# An antibody Fv against a Psychrosphaera helix-turn-helix regulator

The target is a helix-turn-helix transcriptional regulator from Psychrosphaera, or possibly one domain of it. Its site combines helical surfaces with a loop near the C-terminus and mixes hydrophobic and charged side chains.

Target sequence: MMLLINPDHLSKREKEVYSHIIQGRSQKEIADKLYICIRTVKFHCGNIYQKLKVKNKIDLIKQINLMEQSDIKQIRIAESGPKFR

Starting Fv: VH: DVQLQESGPSLVKPSQTLSLTCSVTGDSVSSNLWSWIRKFPGNRLEYMGYVNELLRSKYNPSLKSRISITRDTSKNQYYLDLNSVTTEDTATYYCANGGLVYWGQGTLVTVSA VL: DIVLTQSPATLSVTPGNSVSLSCRASQSVDKYLHWYQQKSHESPRLLIKYASELVSGIPSRFSGSGSGTDFTLSINSVETEDFGMYFCQQMESLPLTFGGGTKLEIK

A model of the two together, with the target as the first chain:
């Protein structure tokens, strides 16, 4: 199954910003926590959205919510099924 | 064949951070959910949490303020960090896949002054 | 959290006899209840998935039954290799939870 979002291609810094975005933090909160200016946070957010092929934060959260509805199902499938590629 | 191996210190002092590594072979760490479980003295098992394919982690509420689970695709590893440990965190720590079918052999971590 | 209560805590049995181990859930887990064996110094080993599905490679003397809140693991004609801890575990909802375990020991 191909994921709609693949965060593995994000840089180290982009992954740090991404983790705060998906925790629901504002750009100001992210800037404060990472000791960078809000303009730098906005730059990273733009790169994240481009690399993940989502339009904006709302679109990202929508895609995450859709995919996470399947976490418990994926956990069950990994236990019950043969490996499949 | 999927194989998992825990590594890290066996002794940690109170108030420090417990840091463990799980090395995965036979599967890519990026393609599944990966879990940590611990067993306390007295045989009580506790599911600690997982990291998913979106790099989002979900934690047992009992631990959420102290726990971090992350992964590194380039090393095919994932990690447990447990902050501010006390003697109550002494346990055998296991890594396992999301379905809890494949387990590491476990590593005993003792928290003692 | 879904609480799984296993009984008895300890079960003493003479090899060759049959036993049943109980797991009760605090709310319905449907069929998403699994059984593990853990021997001394080993990792947990999955025996039964989805309440009653025997895992490939597990001896047929093991069986599981139940759904909803009441579950049973049965071992027909216990062998000496079967002694150890047995845990139930639910996959109905997160966080995943385990029962407190039943120790199977020689009588």
């Amino acid at each position: 199954m191909m994921l709609l979002i693949n965060p593995d291609h994000l840089s180290k810094r982009e992954k740090e910003v991404y983790s705060h975005i998906i925790q629901g933090r504002s750009q100001k909160e992210i800037a404060d926590k990472l000791y960078i200016c809000i303009r730098t946070v906005k730059f990273h957010c733009g790169n994240i959205y481009q690399k993940l092929k989502v339009k904006n934060k709302i679109d990202l959260i929508k895609q995450i919510n859709l995919m996470e509805q399947s976490d418990i199902k994926q956990i069950r499938i990994a236990e019950s099924g043969p490996k499949f590629r | 064949d999927v194989q998992l191996q825990e590594s890290g210190p066996s002794l940690v002092k109170p108030s420090q951070t417990l840091s463990l590594t799980c090395s995965v072979t036979g599967d890519s760490v990026s393609s599944n959910l990966w879990s940590w479980i611990r067993k306390f003295p007295g045989n009580r098992l506790e599911y600690m949490g997982y990291v998913n394919e979106l790099l989002r982690s979900k934690y047992n509420p009992s631990l959420k303020s102290r726990i971090s689970i992350t992964r590194d695709t380039s090393k095919n590893q994932y990690y447990l960090d447990l902050n501010s440990v006390t003697t109550e965190d002494t346990a055998t720590y296991y890594c396992a896949n999301g379905g809890l079918v494949y387990w590491g052999q476990g590593t005993l971590v003792t928290v003692s002054a | 959290d879904i609480v799984l209560t296993q009984s008895p805590a300890t079960l003493s049995v003479t090899p060759g006899n049959s036993v049943s181990l109980s797991c009760r859930a605090s709310q319905s887990v449907d069929k998403y209840l699994h059984w593990y064996q853990q021997k001394s110094h080993e990792s947990p080993r999955l025996l039964i998935k989805y309440a009653s599905e025997l895992v490939s490679g597990i001896p047929s003397r093991f069986s599981g039954s139940g759904s909803g809140t009441d579950f049973t693991l049965s071992i027909n004609s216990v062998e000496t290799e079967d002694f150890g801890m047995y845990f139930c575990q639910q996959m109905e909802s997160l966080p995943l939870t385990f029962g407190g375990g039943t120790k199977l020991e020689i009588k």

Residues are numbered sequentially along each chain, not by an antibody convention. All structures are computed, and effects come from calculated interface scores rather than experiment.

In the starting model, heavy-chain CDR-H2 lies against target Tyr18, Ile64, Met67, Glu68 and Asp71, and the heavy-chain framework reaches target Asp8. The light-chain loops gather around target Arg76. Each step makes one substitution in the running best.

## Light-chain CDR-L2 and heavy-chain CDR-H2

In step 1, light-chain Y50E scores above the starting design and becomes the running best. The tyrosine in CDR-L2 forms a hydrogen bond to the backbone of target Arg76, whereas the glutamate has no stable partner. Elsewhere, heavy-chain Asn52 gains packing against target Asp71. These contacts do not clearly explain the gain, although they suggest that the tyrosine's bond is dispensable.

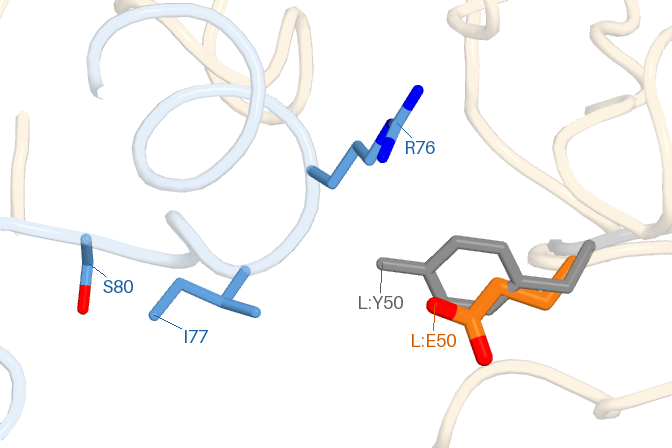
Light-chain Y50E, with the old side chain in gray, the new one in orange, and target Arg76, Ile77 and Ser80 in blue. Dashes in these pictures mark polar contacts in a single prediction; a bond that most other predictions lack is treated as absent in the text.

Step 2, heavy-chain N52F in CDR-H2, ranks worse and is dropped. Asn52 both rests against target Asp71 and hydrogen-bonds to it. Phenylalanine touches target Asp71 and Gln74 but has no donor for the carboxylate. Heavy-chain Arg56 gains a salt bridge to Asp71, while heavy-chain Leu54 loses its contact with target Ile5 and its backbone bond to target Tyr18. The ring probably both removes a useful polar interaction and disturbs the loop.

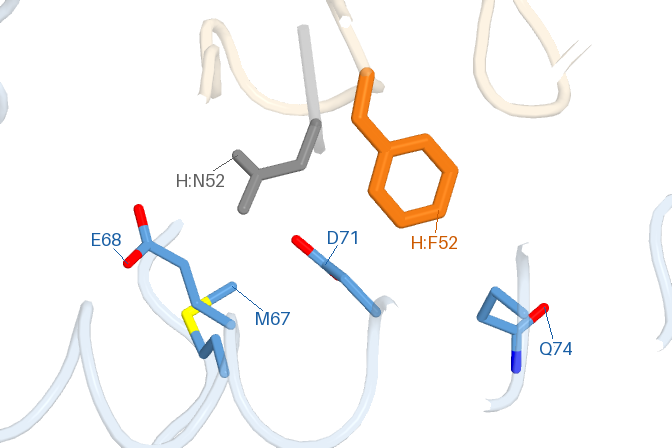
Heavy-chain N52F with target Met67, Glu68, Asp71 and Gln74.

## Heavy-chain CDR-H1

Heavy-chain S30N, in step 3, is expected to hurt, so serine stays. In the running best, its hydroxyl forms a hydrogen bond with target Asp8, which the asparagine only grazes. Heavy-chain Leu55 also exchanges contact with target Tyr18 for target Lys15. Asparagine can donate hydrogen bonds too, so the problem may be its greater length and different geometry.

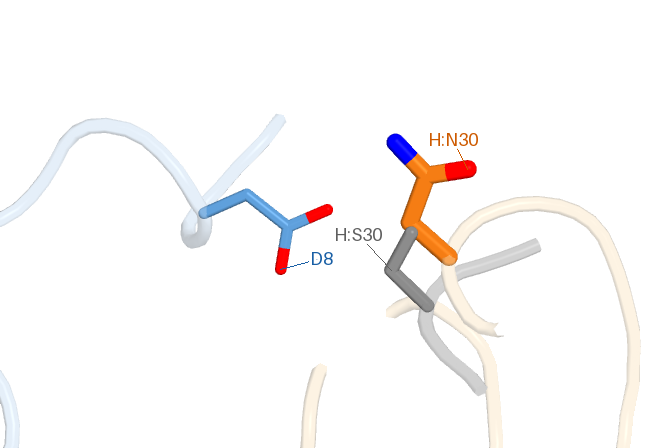
Heavy-chain S30N beside target Asp8.

Step 4 introduces heavy-chain N32Y, which scores about level with the running best and is not kept. The asparagine has no persistent target contact at this stage. Tyrosine reaches the target's C-terminal loop, lying against Gly81 and Lys83 and bonding to the Lys83 backbone. Contacts with this possibly flexible tail appear to add little.

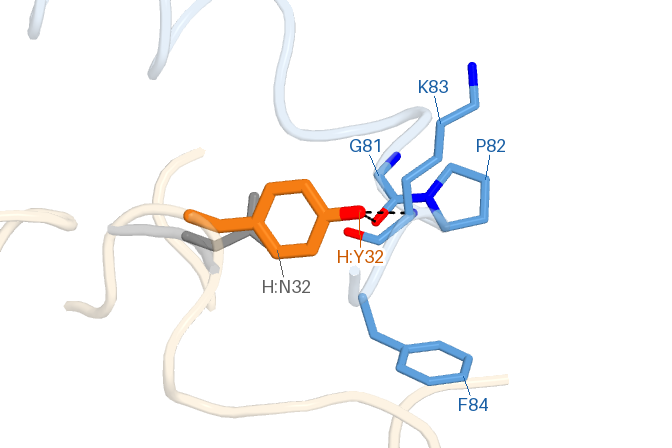
Heavy-chain N32Y with target Gly81, Pro82, Lys83 and Phe84.

In step 5, heavy-chain S31A leaves the ranking essentially unchanged and is not carried forward. Neither serine nor alanine engages the target consistently, so removing the hydroxyl presumably takes nothing from the interface.

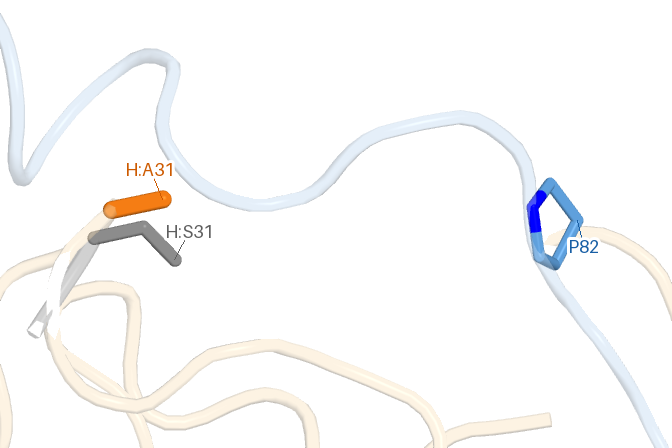
Heavy-chain S31A with target Pro82.

Heavy-chain L33E, in step 6, scores far below the running best and is discarded. Leucine sits against target Asp71, Gln74 and Ile75. Glutamate keeps the latter two contacts but loses Asp71, and heavy-chain Asn52 loses both its hydrogen bond and its packing there. A new salt bridge from heavy-chain Lys58 to Asp71 does not make up the difference. The added carboxylate likely repels the aspartate and is a poor neighbor for the nonpolar isoleucine.

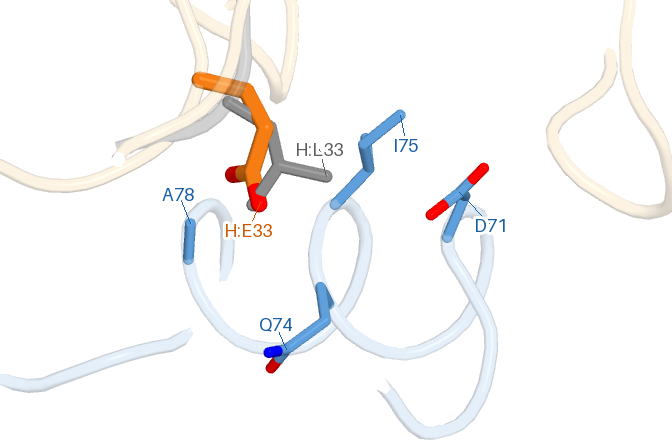
Heavy-chain L33E with target Asp71, Gln74, Ile75 and Ala78.

## Heavy-chain CDR-H3 and CDR-H2

Step 7, heavy-chain Y102L in CDR-H3, ranks about the same, and the running best stands. Tyrosine makes no lasting target contact here, while leucine touches target Ser80, as does the adjacent heavy-chain Val101. Heavy-chain Glu53 and Leu54 also pick up target Leu3. As in step 4, extra packing near the ends of the target chain brings no evident benefit.

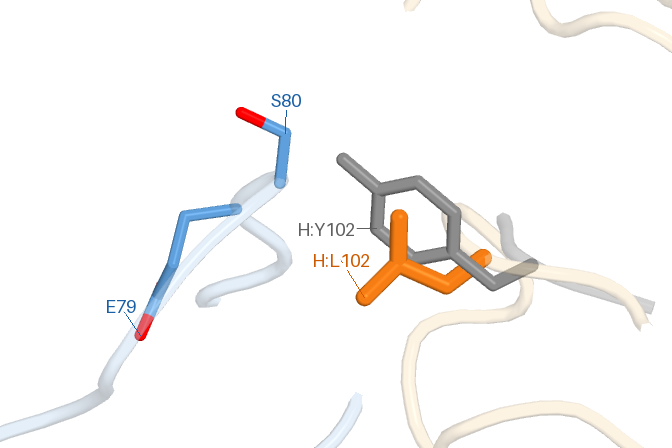
Heavy-chain Y102L with target Glu79 and Ser80.

With heavy-chain Y50Q in step 8, the design ranks far worse, and tyrosine is retained. This CDR-H2 residue hydrogen-bonds to target Asp71 and lies against both Asp71 and Ile75. The glutamine variant cannot be placed reliably on the target, so its contacts are unknown. One plausible reading is that a flexible amide cannot replace the broad, rigid surface of the ring.

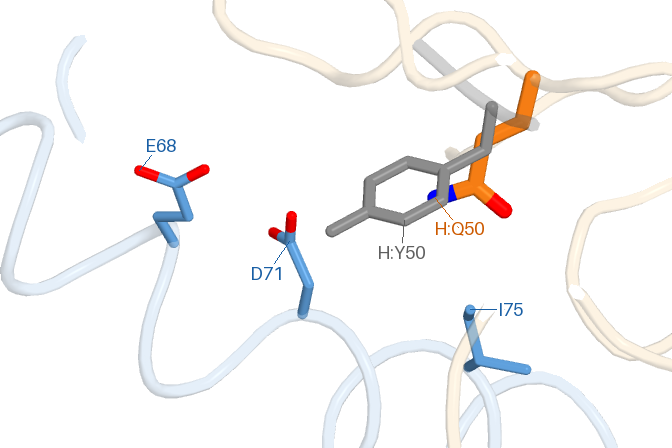
Heavy-chain Y50Q with target Glu68, Asp71 and Ile75.

Heavy-chain Y102H, in step 9, is expected neither to help nor to hurt and is set aside. Like the tyrosine it replaces, histidine finds no regular partner on the target. Together with step 7, this suggests that the position tolerates quite different side chains.

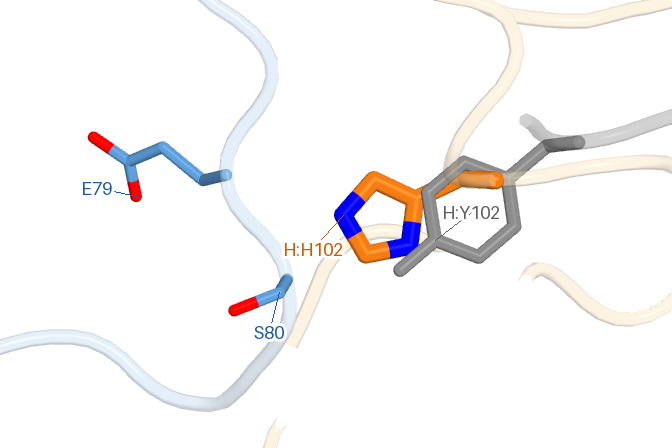
Heavy-chain Y102H with target Glu79 and Ser80.

In step 10, heavy-chain E53K ranks better and joins light-chain Y50E in the running best. Before the substitution, this CDR-H2 glutamate rests on target Met67; the lysine only brushes target Pro7 and Gln74. No salt bridge appears, and direct contacts do not account for the gain. Longer-range electrostatics may, since the site carries the acidic target residues Asp8, Glu68 and Asp71, and the substitution turns a negative charge into a positive one.

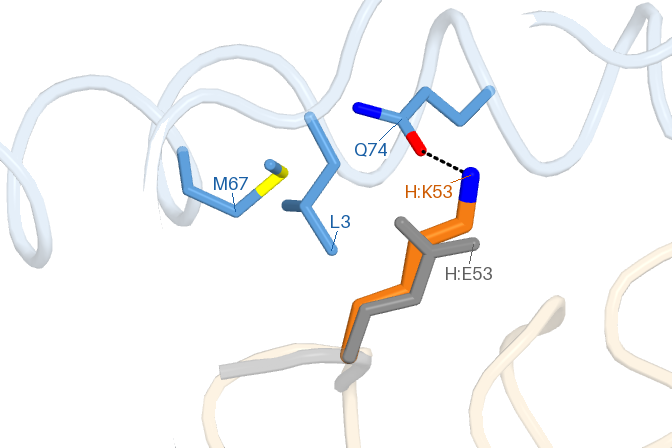
Heavy-chain E53K with target Leu3, Met67 and Gln74.

Step 11 makes heavy-chain L54S, which scores on a par with the running best and is not adopted. Leucine contacts a hydrophobic patch formed by target Leu3, Ile5, Ile64 and Met67. Serine keeps all but Leu3 and preserves the backbone hydrogen bond to target Tyr18. The placement of the CDR-H2 backbone may therefore matter more here than the size of the side chain.

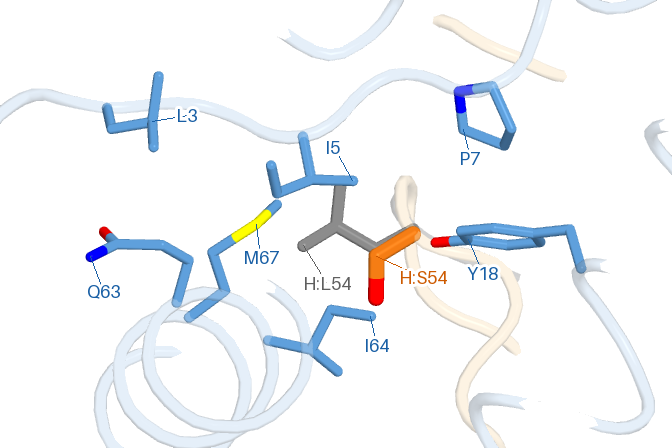
Heavy-chain L54S with target residues including Leu3, Ile5, Tyr18, Ile64 and Met67.

Step 12 applies heavy-chain N52F to the updated running best, where it is expected to hurt greatly and is rejected. The hydrogen bond to target Asp71 again gives way to ring contacts with Asp71 and Gln74. The Fv also shifts, breaking the bond from heavy-chain Ser30 to target Asp8 and separating heavy-chain Leu33 from Asp71 and heavy-chain Leu54 from target Ile64. The spread of these losses suggests that the ring fits only at its neighbors' expense.

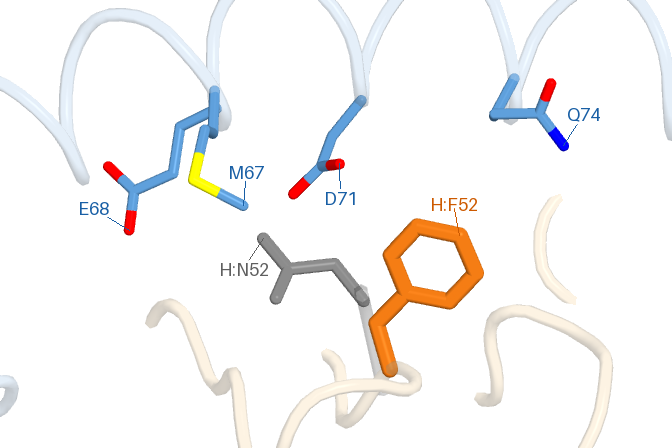
Heavy-chain N52F shown against target Met67, Glu68, Asp71 and Gln74.

In step 13, heavy-chain Y50R scores far below the running best, which stays as it is. Arginine forms a salt bridge with target Asp71 but gives up the tyrosine's packing on Asp71 and Ile75. A complementary charge is thus not enough. The glutamine and arginine results both fit the inference that this position needs the ring's packing surface.

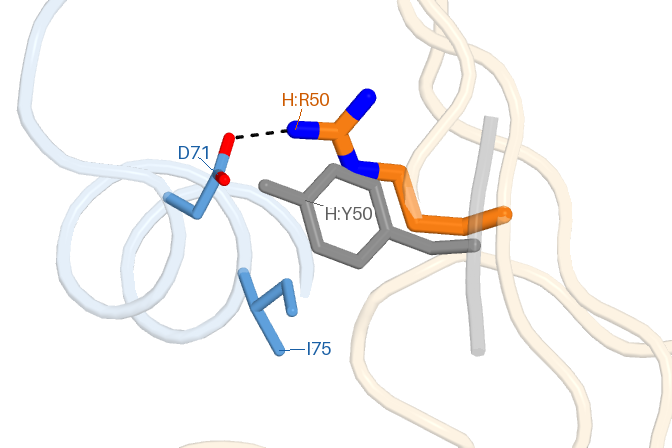
Heavy-chain Y50R with target Asp71 and Ile75.

## Light-chain CDR-L3 and heavy-chain CDR-H2

Light-chain M91S, in step 14, scores above the running best and is carried forward. Both residues contact target Ile75 and Arg76 from CDR-L3. Methionine hydrogen-bonds to Arg76 through its own backbone, whereas serine offers a hydroxyl and bonds to the Arg76 backbone.

The Fv also settles differently. Heavy-chain Asn32 gains a hydrogen bond to the backbone of target Ser80, and heavy-chain Asn97 bonds to the backbones of target Glu79 and Ser80. In exchange, heavy-chain Tyr50 lets go of target Asp71, and light-chain Leu94 leaves target Ile72. The smaller side chain may allow this stretch of target backbone to seat more closely between the two chains.

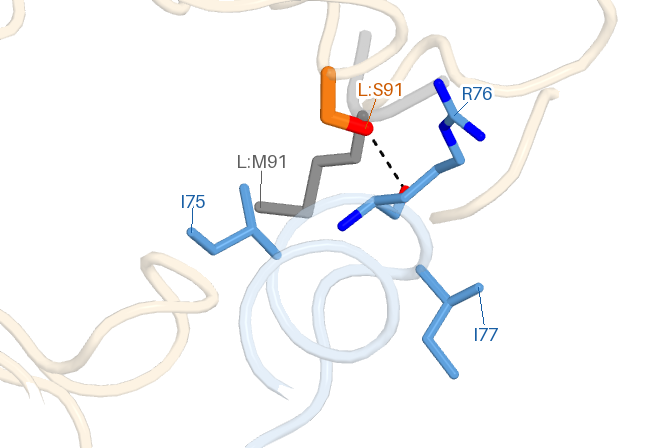
Light-chain M91S with target Ile75, Arg76 and Ile77.

In step 15, heavy-chain N52F ranks far worse than this new running best and is not retained. Asn52 still contacts and hydrogen-bonds to target Asp71 before the substitution, but the variant yields no dependable arrangement of the complex. Phenylalanine loses in all three backgrounds, though the missing bond and the added bulk cannot be separated as causes.

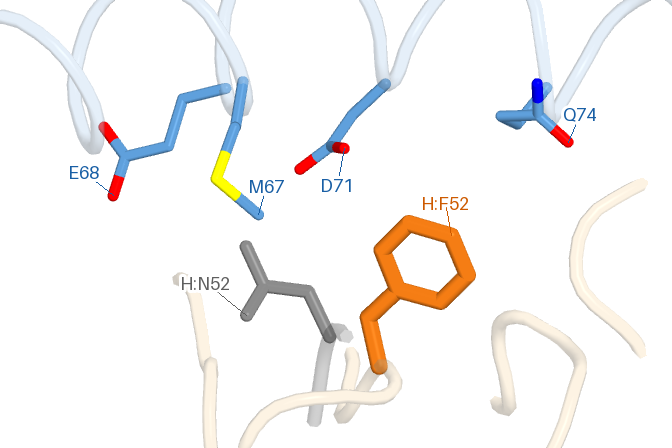
Heavy-chain N52F alongside target Met67, Glu68, Asp71 and Gln74.

Step 16, light-chain S91T, makes no appreciable difference to the ranking, so serine remains. Threonine reproduces the contacts with target Ile75 and Arg76, including the bond to the Arg76 backbone. A small hydroxyl-bearing residue seems to suit the position, with room for an extra methyl group.

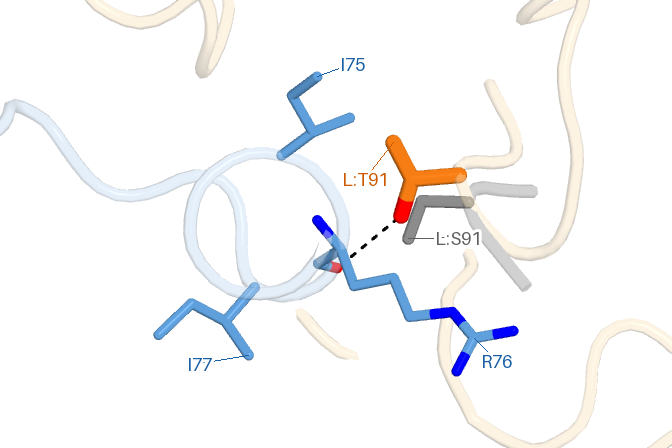
Light-chain S91T with target Ile75, Arg76 and Ile77.

## The interface as a whole

The best design overall comes from step 14 and combines heavy-chain E53K with light-chain Y50E + M91S. It ranks far better than the start, and its interface is predicted with confidence.

Final Fv: VH: DVQLQESGPSLVKPSQTLSLTCSVTGDSVSSNLWSWIRKFPGNRLEYMGYVNKLLRSKYNPSLKSRISITRDTSKNQYYLDLNSVTTEDTATYYCANGGLVYWGQGTLVTVSA VL: DIVLTQSPATLSVTPGNSVSLSCRASQSVDKYLHWYQQKSHESPRLLIKEASELVSGIPSRFSGSGSGTDFTLSINSVETEDFGMYFCQQSESLPLTFGGGTKLEIK

In this model, heavy-chain Lys53 rests against target Met67 and light-chain Glu50 against target Ile77, contacts that neither shows when first introduced. Light-chain His34 and Lys49 make further hydrogen bonds along the target backbone from Arg76 to Ala78.

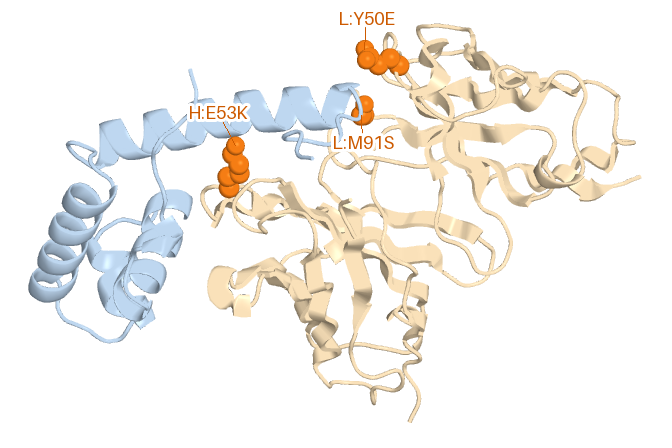
The whole final complex, with the target in pale blue, the Fv in pale orange and the side chains that differ from the start as orange spheres.

Around target Asp71 and Ile75, the predictions favor a nonpolar heavy-chain Leu33, an aromatic heavy-chain Tyr50 and a compact hydrogen-bond donor in heavy-chain Asn52. These are the most sensitive positions tested. The tyrosine's packing on Ile75 probably matters more than its bond to Asp71, which the best design lacks. At target Arg76, the predictions favor serine or threonine at light-chain position 91 for bonding to the backbone. They also prefer lysine to glutamate at heavy-chain position 53, serine to asparagine at heavy-chain position 30 and, for unclear reasons, glutamate to tyrosine at light-chain position 50.

Modelled salt bridges link heavy-chain Arg56 and Lys58 to target Glu68, heavy-chain Arg71 to target Asp8, and light-chain Glu92 to target Arg76, though no step tests them. The substitutions tried at heavy-chain positions 31, 32, 54 and 102 change little. The choices expected to hurt most, and so to be avoided, are an acid at heavy-chain position 33, a flexible polar or charged replacement for the ring at heavy-chain position 50, and a bulky nonpolar ring at heavy-chain position 52.